Scientist: The target is a phosphate ABC transporter substrate-binding protein from Betaproteobacteria: MHAYLKSALTLALCVPLLAAQAVDDSLAVIAHPGVPKVDATTLQRLYTGRAIEVAGSPVNVVNLTSGNPVRERFLTQVLKTDNERYIAYWTVRRHVGKGVPPRELRSTAEVIEFVQSTPGAVGYVGSADIKPGMNVVFKP

The starting binder is a nanobody, numbered sequentially along its chain: EVQLVESGGGLVQPGRSLTLSCAASGFTFSDYIMGWYRQAPGKQRELVAAIYDDTPYNADSVKGRFTISRDNAKNSIYLQMNSLRPEDTALYYCAAFGEDDLGSYWGQGTQVTVSS

Here is the predicted structure of the unmutated complex.
């Protein structure tokens, strides 16, 4: 008498069609709660060691490892560079005592965990990895 | 327009010397970290020497043989390469790294070949 109906009427929606293309090309910058929204110029300064704070509070930016497609998109779209040039930049900067490159994490899951557990943490992920409640501080 | 132009490369015998020059235009390079990189066939590009302000750095592989210097009045850096070895054979690039420009400025490179 009860076995009914609930399943039949909640039949699958139509084709989840239109946004499929954007998933691979989209990224977002996420941060620990309390880190304010930032612009591209601020991200450029943070990821090159020219800034270490946002709104007077220290932040800790992280990268994904070389070869990760999300890293390639971030470098191209936000930092306006490529991986070879980004590594070269940090190589000379480190050797002349102007800082160390951001810590590298192996996956977007590690970025999300780090960002959620570490005050001041900032990292980038693909837009498909964003979930409700994440602090998204920048989208290109 | 920002440009870096290397010169002074060539073919030399082992044990000889070369001086590379890099002339910069389009910016005041005294505020930049300047560097020499090299890339040998089949290898990754590597830092050879750098200078920030008047503080030089030399990679261990060339320490004691290569000397970087700069002339702010001419917007130029130099690499004096002494006691050249076959393993120094590479395309040598000048690079500059500024404050607001992740843009590294790079030259086209000058070839150094150390061979009998």
């Amino acid at each position: 008498m009860h076995a009914y109906l609930k399943s039949a009427l909640t039949l699958a929606l139509c084709v989840p069609l239109l946004a499929a293309q954007a998933v691979d090309d989209s990224l977002a910058v996420i941060a620990h709660p309390g880190v304010p929204k930032v612009d591209a110029t601020t991200l450029q300064r943070l990821y090159t060691g020219r800034a270490i704070e946002v709104a007077g509070s220290p932040v800790n930016v992280v990268n994904l490892t070389s070869g990760n497609p999300v890293r390639e998109r971030f470098l191209t779209q936000v930092l306006k560079t490529d991986n070879e040039r980004y590594i070269a930049y940090w190589t000379v900067r480190r050797h002349v005592g102007k800082g160390v490159p951001p810590r590298e994490l192996r996956s977007t899951a590690e970025v999300i965990e780090f960002v959620q557990s570490t005050p001041g943490a900032v990292g980038y992920v693909g837009s498909a990895d964003i979930k409700p409640g994440m602090n998204v501080v920048f989208k290109p | 327009e920002v440009q870096l132009v290397e010169s002074g490369g060539g073919l030399v015998q082992p044990g000889r010397s070369l001086t590379l020059s890099c002339a910069a235009s389009g910016f005041t390079f005294s505020d930049y970290i300047m560097g020499w990189y090299r890339q040998a066939p089949g290898k990754q590009r590597e830092l050879v020497a750098a200078i920030y302000d008047d503080t030089p750095y030399n990679a261990d592989s060339v320490k004691g043989r290569f000397t970087i210097s700069r002339d702010n009045a001419k917007n130029s850096i130099y690499l004096q390469m002494n006691s050249l070895r076959p393993e120094d054979t590479a395309l040598y690039y000048c690079a500059a790294f500024g404050e607001d420009d992740l843009g590294s400025y790079w030259g086209q490179g000058t070839q150094v070949t150390v061979s009998s």

Where do they meet?

Colleague: Mainly along a helical stretch of the target, where A88, Y89, V92 and V96 offer a hydrophobic surface among charged residues such as E84, R85 and R93. The binder covers it with its three CDR loops and part of its framework. The structures and binding changes here are all computed, with no measurement to confirm them.

Scientist: Does I33->E in CDR1 leave binding intact?

Colleague: No, it is predicted to impair binding. The isoleucine rests against target V92, R93 and V96, whereas the glutamate variant has no reliable pose. Burying a charge beside those valines probably costs more than the arginine can repay.

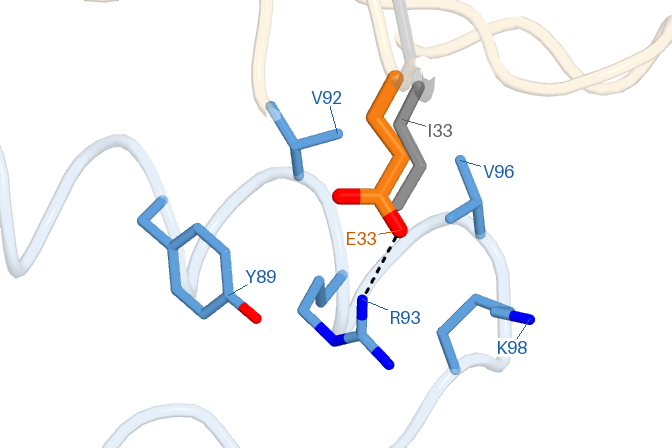
I33->E beside target Y89, V92, R93, V96 and K98, with the old side chain gray, the new one orange and target residues blue. Only one of the repeated predictions is pictured each time, with dashes for its possible hydrogen bonds; a bond that most other predictions lack is treated as absent in the text.

Scientist: I'm tempted to skip F97->M in CDR3. Would I miss a better binder?

Colleague: Yes, predicted binding improves, making this the current lead. Phenylalanine touches target A88, Y89 and V92; methionine keeps only Y89, and the binder shifts. Binder I33 trades target V96 for Y89, binder A50 reaches target V92, and binder D53 pairs with target K98. Binder Y37 loses its hydrogen bond to target A88, and binder L47 leaves target T91. The flexible side chain may allow a better overall fit.

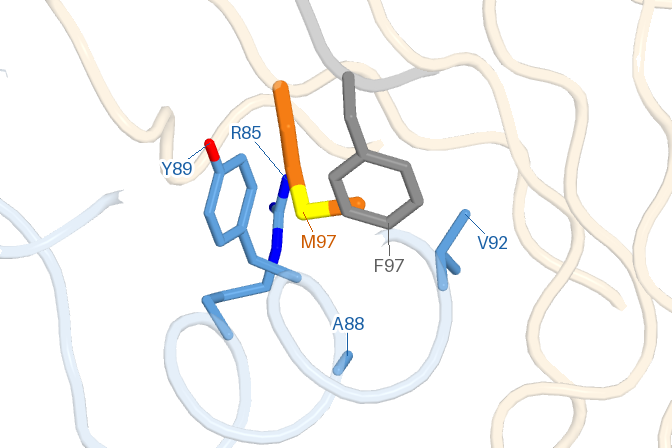
F97->M with target R85, A88, Y89 and V92.

Scientist: Tell me whether P56->T in CDR2 damages binding.

Colleague: It does; predicted binding suffers. Proline only grazes target H95, yet the threonine variant cannot be placed with confidence. The ring may matter for holding the loop in shape.

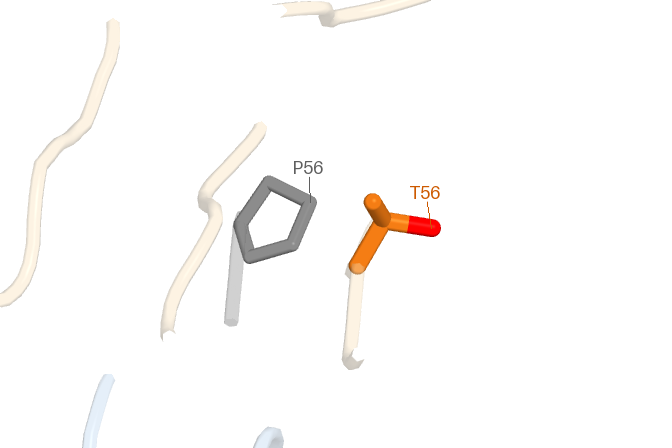
P56->T, with no target residue near enough to draw.

Scientist: Suppose we introduce T55->S next door. What happens?

Colleague: Probably little change in modelled binding. Both side chains lie against target V96, so threonine's extra methyl seems dispensable. The current lead keeps T55.

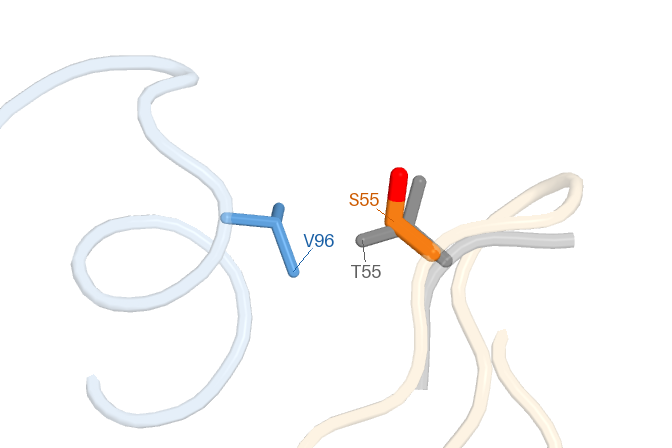
T55->S with target V96.

Scientist: Is G103->N in CDR3 predicted to strengthen or weaken binding?

Colleague: To weaken it. The glycine backbone hydrogen-bonds to target R85, and with asparagine no dependable pose emerges. A side chain may crowd this spot or disfavor the backbone shape that bond needs.

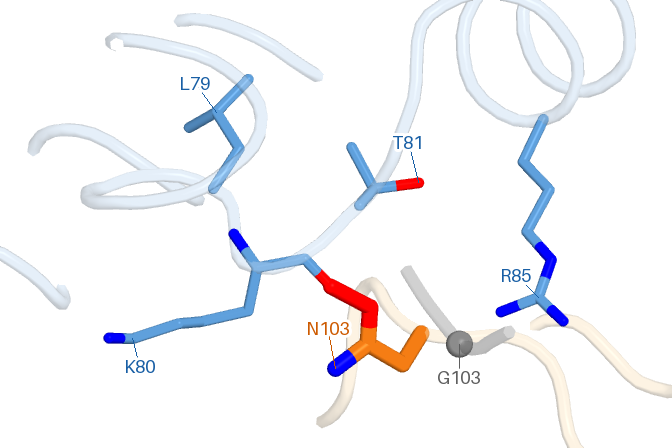
G103->N with target L79, K80, T81 and R85.

Scientist: Does binding survive Y57->Q in CDR2 intact?

Colleague: No, it is predicted to fall sharply. Tyrosine lies against target T91 and H95, while the glutamine variant has no convincing placement. Glutamine presumably cannot replace the ring's broad, flat surface.

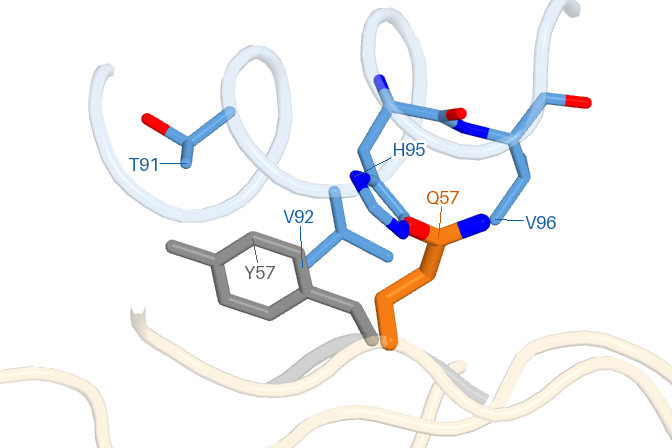
Y57->Q laid onto the current lead's pose, with target T91, V92, H95 and V96.

Scientist: Would dropping E99->D, in CDR3, mean missing a better binder?

Colleague: No, drop it; computed binding declines. Glutamate leans on target R50 and makes a backbone hydrogen bond with it. Aspartate still touches R50 and gains a salt bridge to the target's R45, but the hydrogen bond goes, as does binder Y37's contact with target A88. The same charge on a shorter side chain apparently falls short.

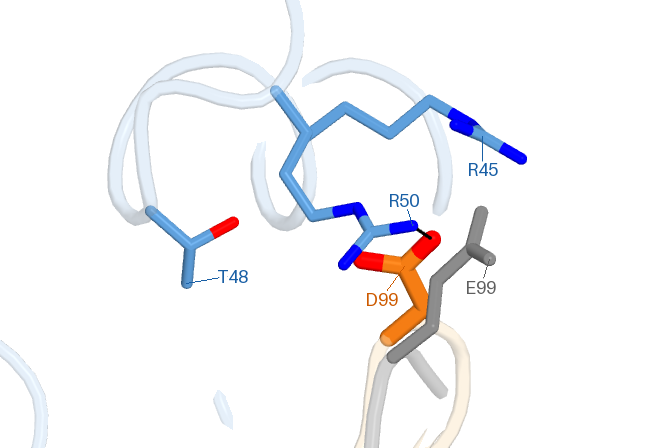
E99->D with target R45, T48 and R50.

Scientist: Assess whether Y57->R harms binding.

Colleague: It does, severely, in the prediction. Tyrosine's packing against target T91 and H95 gives way to an uncertain pose. Arginine is long, but like glutamine it is flexible and polar, which again suggests that the aromatic ring matters.

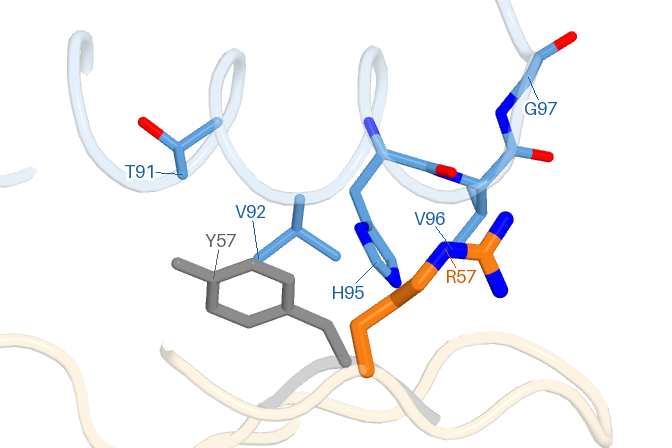
Y57->R laid onto the current lead's pose, with target T91, V92, H95, V96 and G97.

Scientist: What would happen with G103->E?

Colleague: Binding is expected to weaken. The backbone bond to target R85 disappears, and glutamate finds no lasting partner, although binder E99 gains a salt bridge to target R93. Even a charge complementary to R85 seems a poor exchange for glycine's compactness.

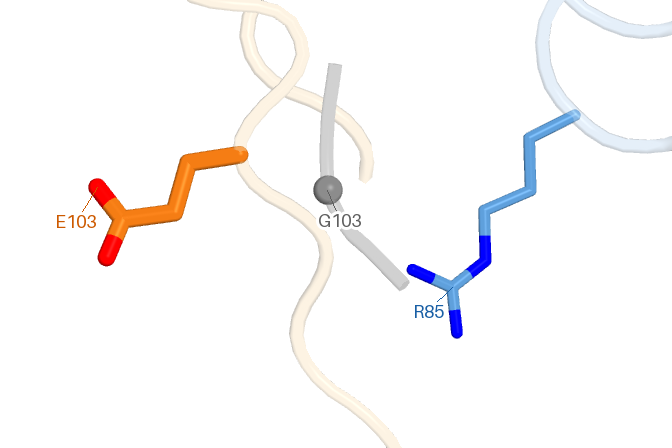
G103->E with target R85.

Scientist: Does P56->N strengthen or weaken binding?

Colleague: It is predicted to weaken it. As with threonine, the pose becomes unreliable. Proline's faint contact with target H95 hardly explains that, so lost loop rigidity remains a plausible cause.

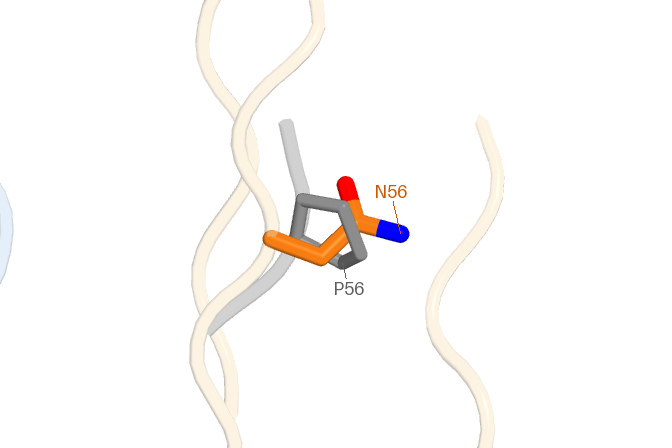
P56->N laid onto the current lead's pose, with no target residue close enough to show.

Scientist: Does M97->Q preserve binding?

Colleague: No, modelled binding is impaired. Glutamine touches target Y89 as methionine does, but the binder moves, and its Y37, L102 and W106 lose contact with target A88, Y89 and R85, respectively. The side chains are similar in size, so polarity is the likely problem.

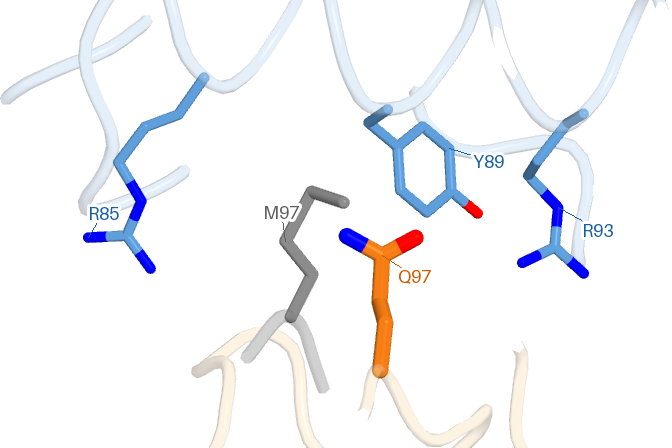
M97->Q with target R85, Y89 and R93.

Scientist: If I leave out Y52->W in CDR2, do I miss a better binder?

Colleague: Yes, keep it; it is predicted to bind far better and becomes the current lead. Tyrosine hydrogen-bonds to target R93 and touches V96 and K98. Tryptophan gives up that bond but spreads across Y89, V92, R93, V96 and K98. Binder M97 also reaches target R85, and binder E99 pairs with target R93, while binder D53 loses its salt bridge to target K98. The larger ring probably covers the hydrophobic patch more fully.

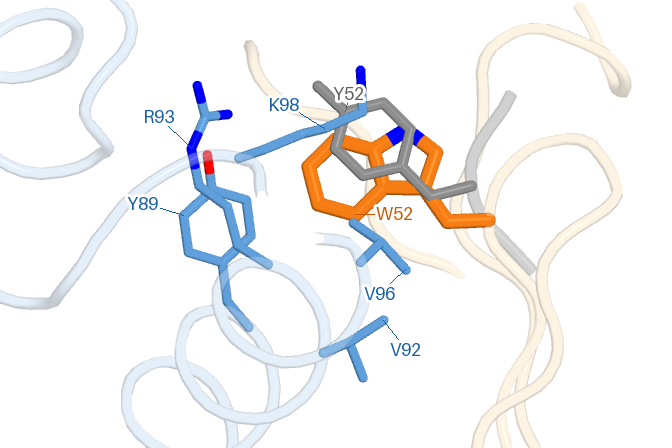
Y52->W with target Y89, V92, R93, V96 and K98.

Scientist: Is G103->K damaging?

Colleague: It is; predicted binding suffers. Lysine makes no stable contact, and the backbone bond to target R85 is lost. Binder A96 loses its own backbone bond to R85, and binder Y37 and L47 come off target A88. Neutral, acidic and basic replacements all fare worse, pointing to a need for glycine's size or flexibility.

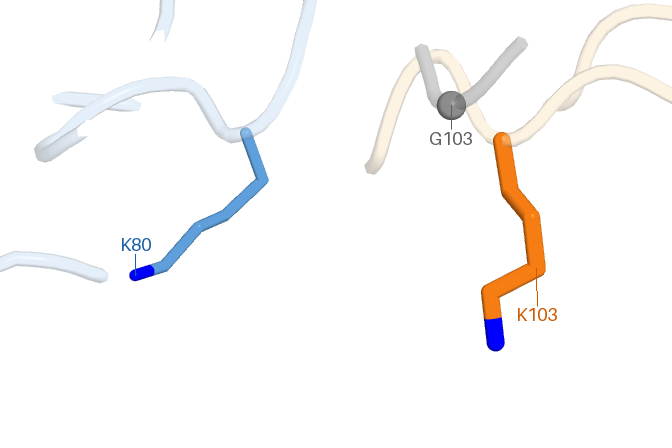
G103->K with target K80.

Scientist: Suppose the binder carries E99->Y. What then?

Colleague: Its computed binding weakens greatly. Tyrosine retains the packing and backbone bond with target R50 but cannot form glutamate's salt bridge to R93. Binder W52 also loses target Y89, and binder A96 and M97 lose target R85. Lost charge, added bulk or both may unsettle these neighbors.

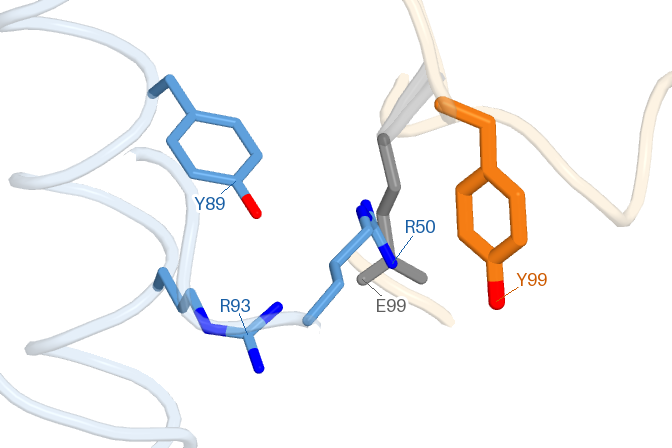
E99->Y with target R50, Y89 and R93.

Scientist: Which way is S104->G in CDR3 predicted to move binding?

Colleague: It is predicted to strengthen it, and this becomes the current lead. Serine hydrogen-bonds to target D82, whereas glycine merely brushes R85. However, binder G103 gains a backbone-to-backbone hydrogen bond with target K80. Extra flexibility may let CDR3 settle against that target loop.

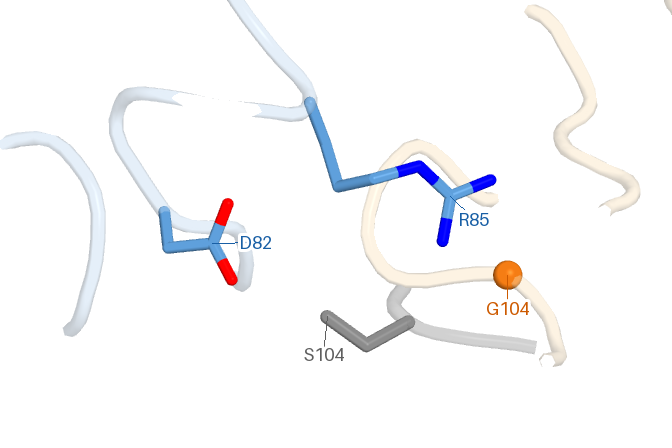
S104->G with target D82 and R85.

Scientist: Does W52->D leave binding intact?

Colleague: No, the predicted loss is large. Aspartate keeps target V96 and forms a salt bridge with K98, but gives up tryptophan's contacts with Y89, V92 and R93. Binder D53 also pairs with target K98, and binder I33 gains target V92. Those gains apparently cannot replace broad aromatic packing.

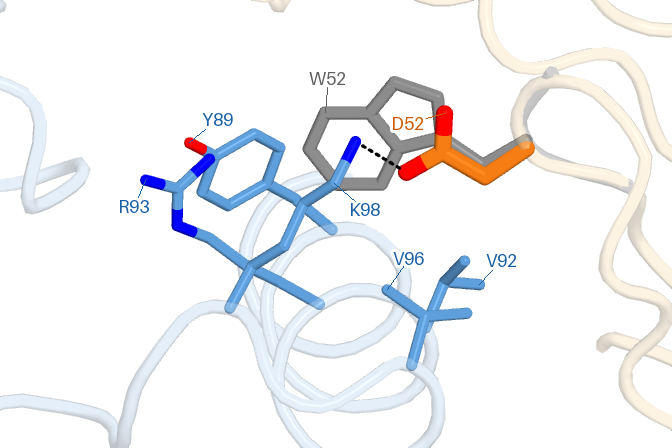
W52->D with target Y89, V92, R93, V96 and K98.

Scientist: I'm tempted to pass over the reversal, W52->Y. Would I miss an improvement?

Colleague: No, predicted binding declines. Tyrosine regains its hydrogen bond to target R93 and touches V92, R93, V96 and K98, but misses Y89. The penalty is milder than with aspartate, consistent with ring area counting for more here than polar bonds.

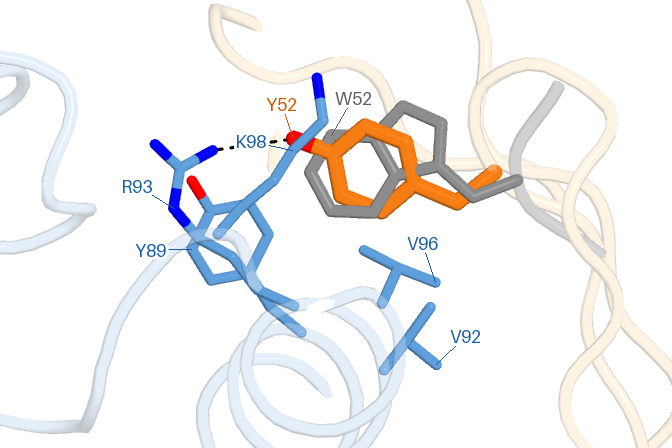
W52->Y with target Y89, V92, R93, V96 and K98.

Scientist: Which design comes out best overall?

Colleague: The one carrying Y52->W, F97->M and S104->G. It is predicted to bind far better than the starting nanobody, and its interface is modelled with confidence.

Its sequence is: EVQLVESGGGLVQPGRSLTLSCAASGFTFSDYIMGWYRQAPGKQRELVAAIWDDTPYNADSVKGRFTISRDNAKNSIYLQMNSLRPEDTALYYCAAMGEDDLGGYWGQGTQVTVSS

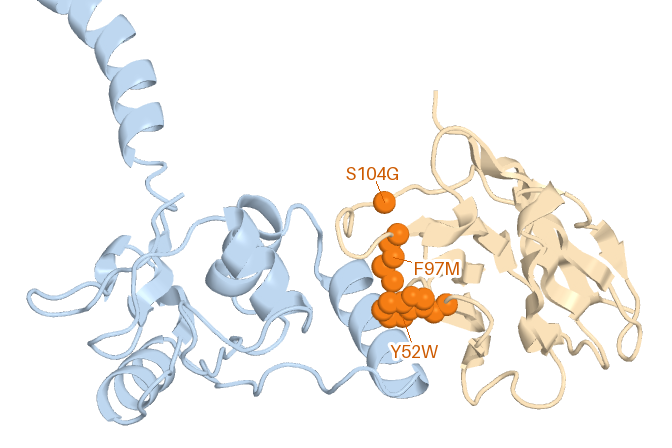
The whole final complex, with the target pale blue, the binder pale orange and side chains that differ from the start as orange spheres.

Scientist: So what does this target want from a binder?

Colleague: The predictions favor broad, largely nonpolar cover for its helical face. That means a large aromatic at binder position 52 over target Y89, V92 and V96, tyrosine at 57 against target T91 and H95, and a flexible hydrophobic residue at 97, with isoleucine retained at 33.

Around that core, they favor well-placed acids and close backbone contact. Binder E99 pairs with target R93, and binder D100 with target R50, though no variant tests D100. Glycines at binder positions 103 and 104 appear to help the backbone bond to target K80 and R85. CDR2 seems to need proline at 56, while 55 tolerates serine.

They argue against trading the packing residues at 33, 52, 57 and 97 for charged or strongly polar ones, shortening E99 or making it aromatic, and adding a side chain at 103. A new salt bridge alone is no reason to keep a mutation: several variants gain one while losing packing or backbone hydrogen bonds, and are predicted to bind less well.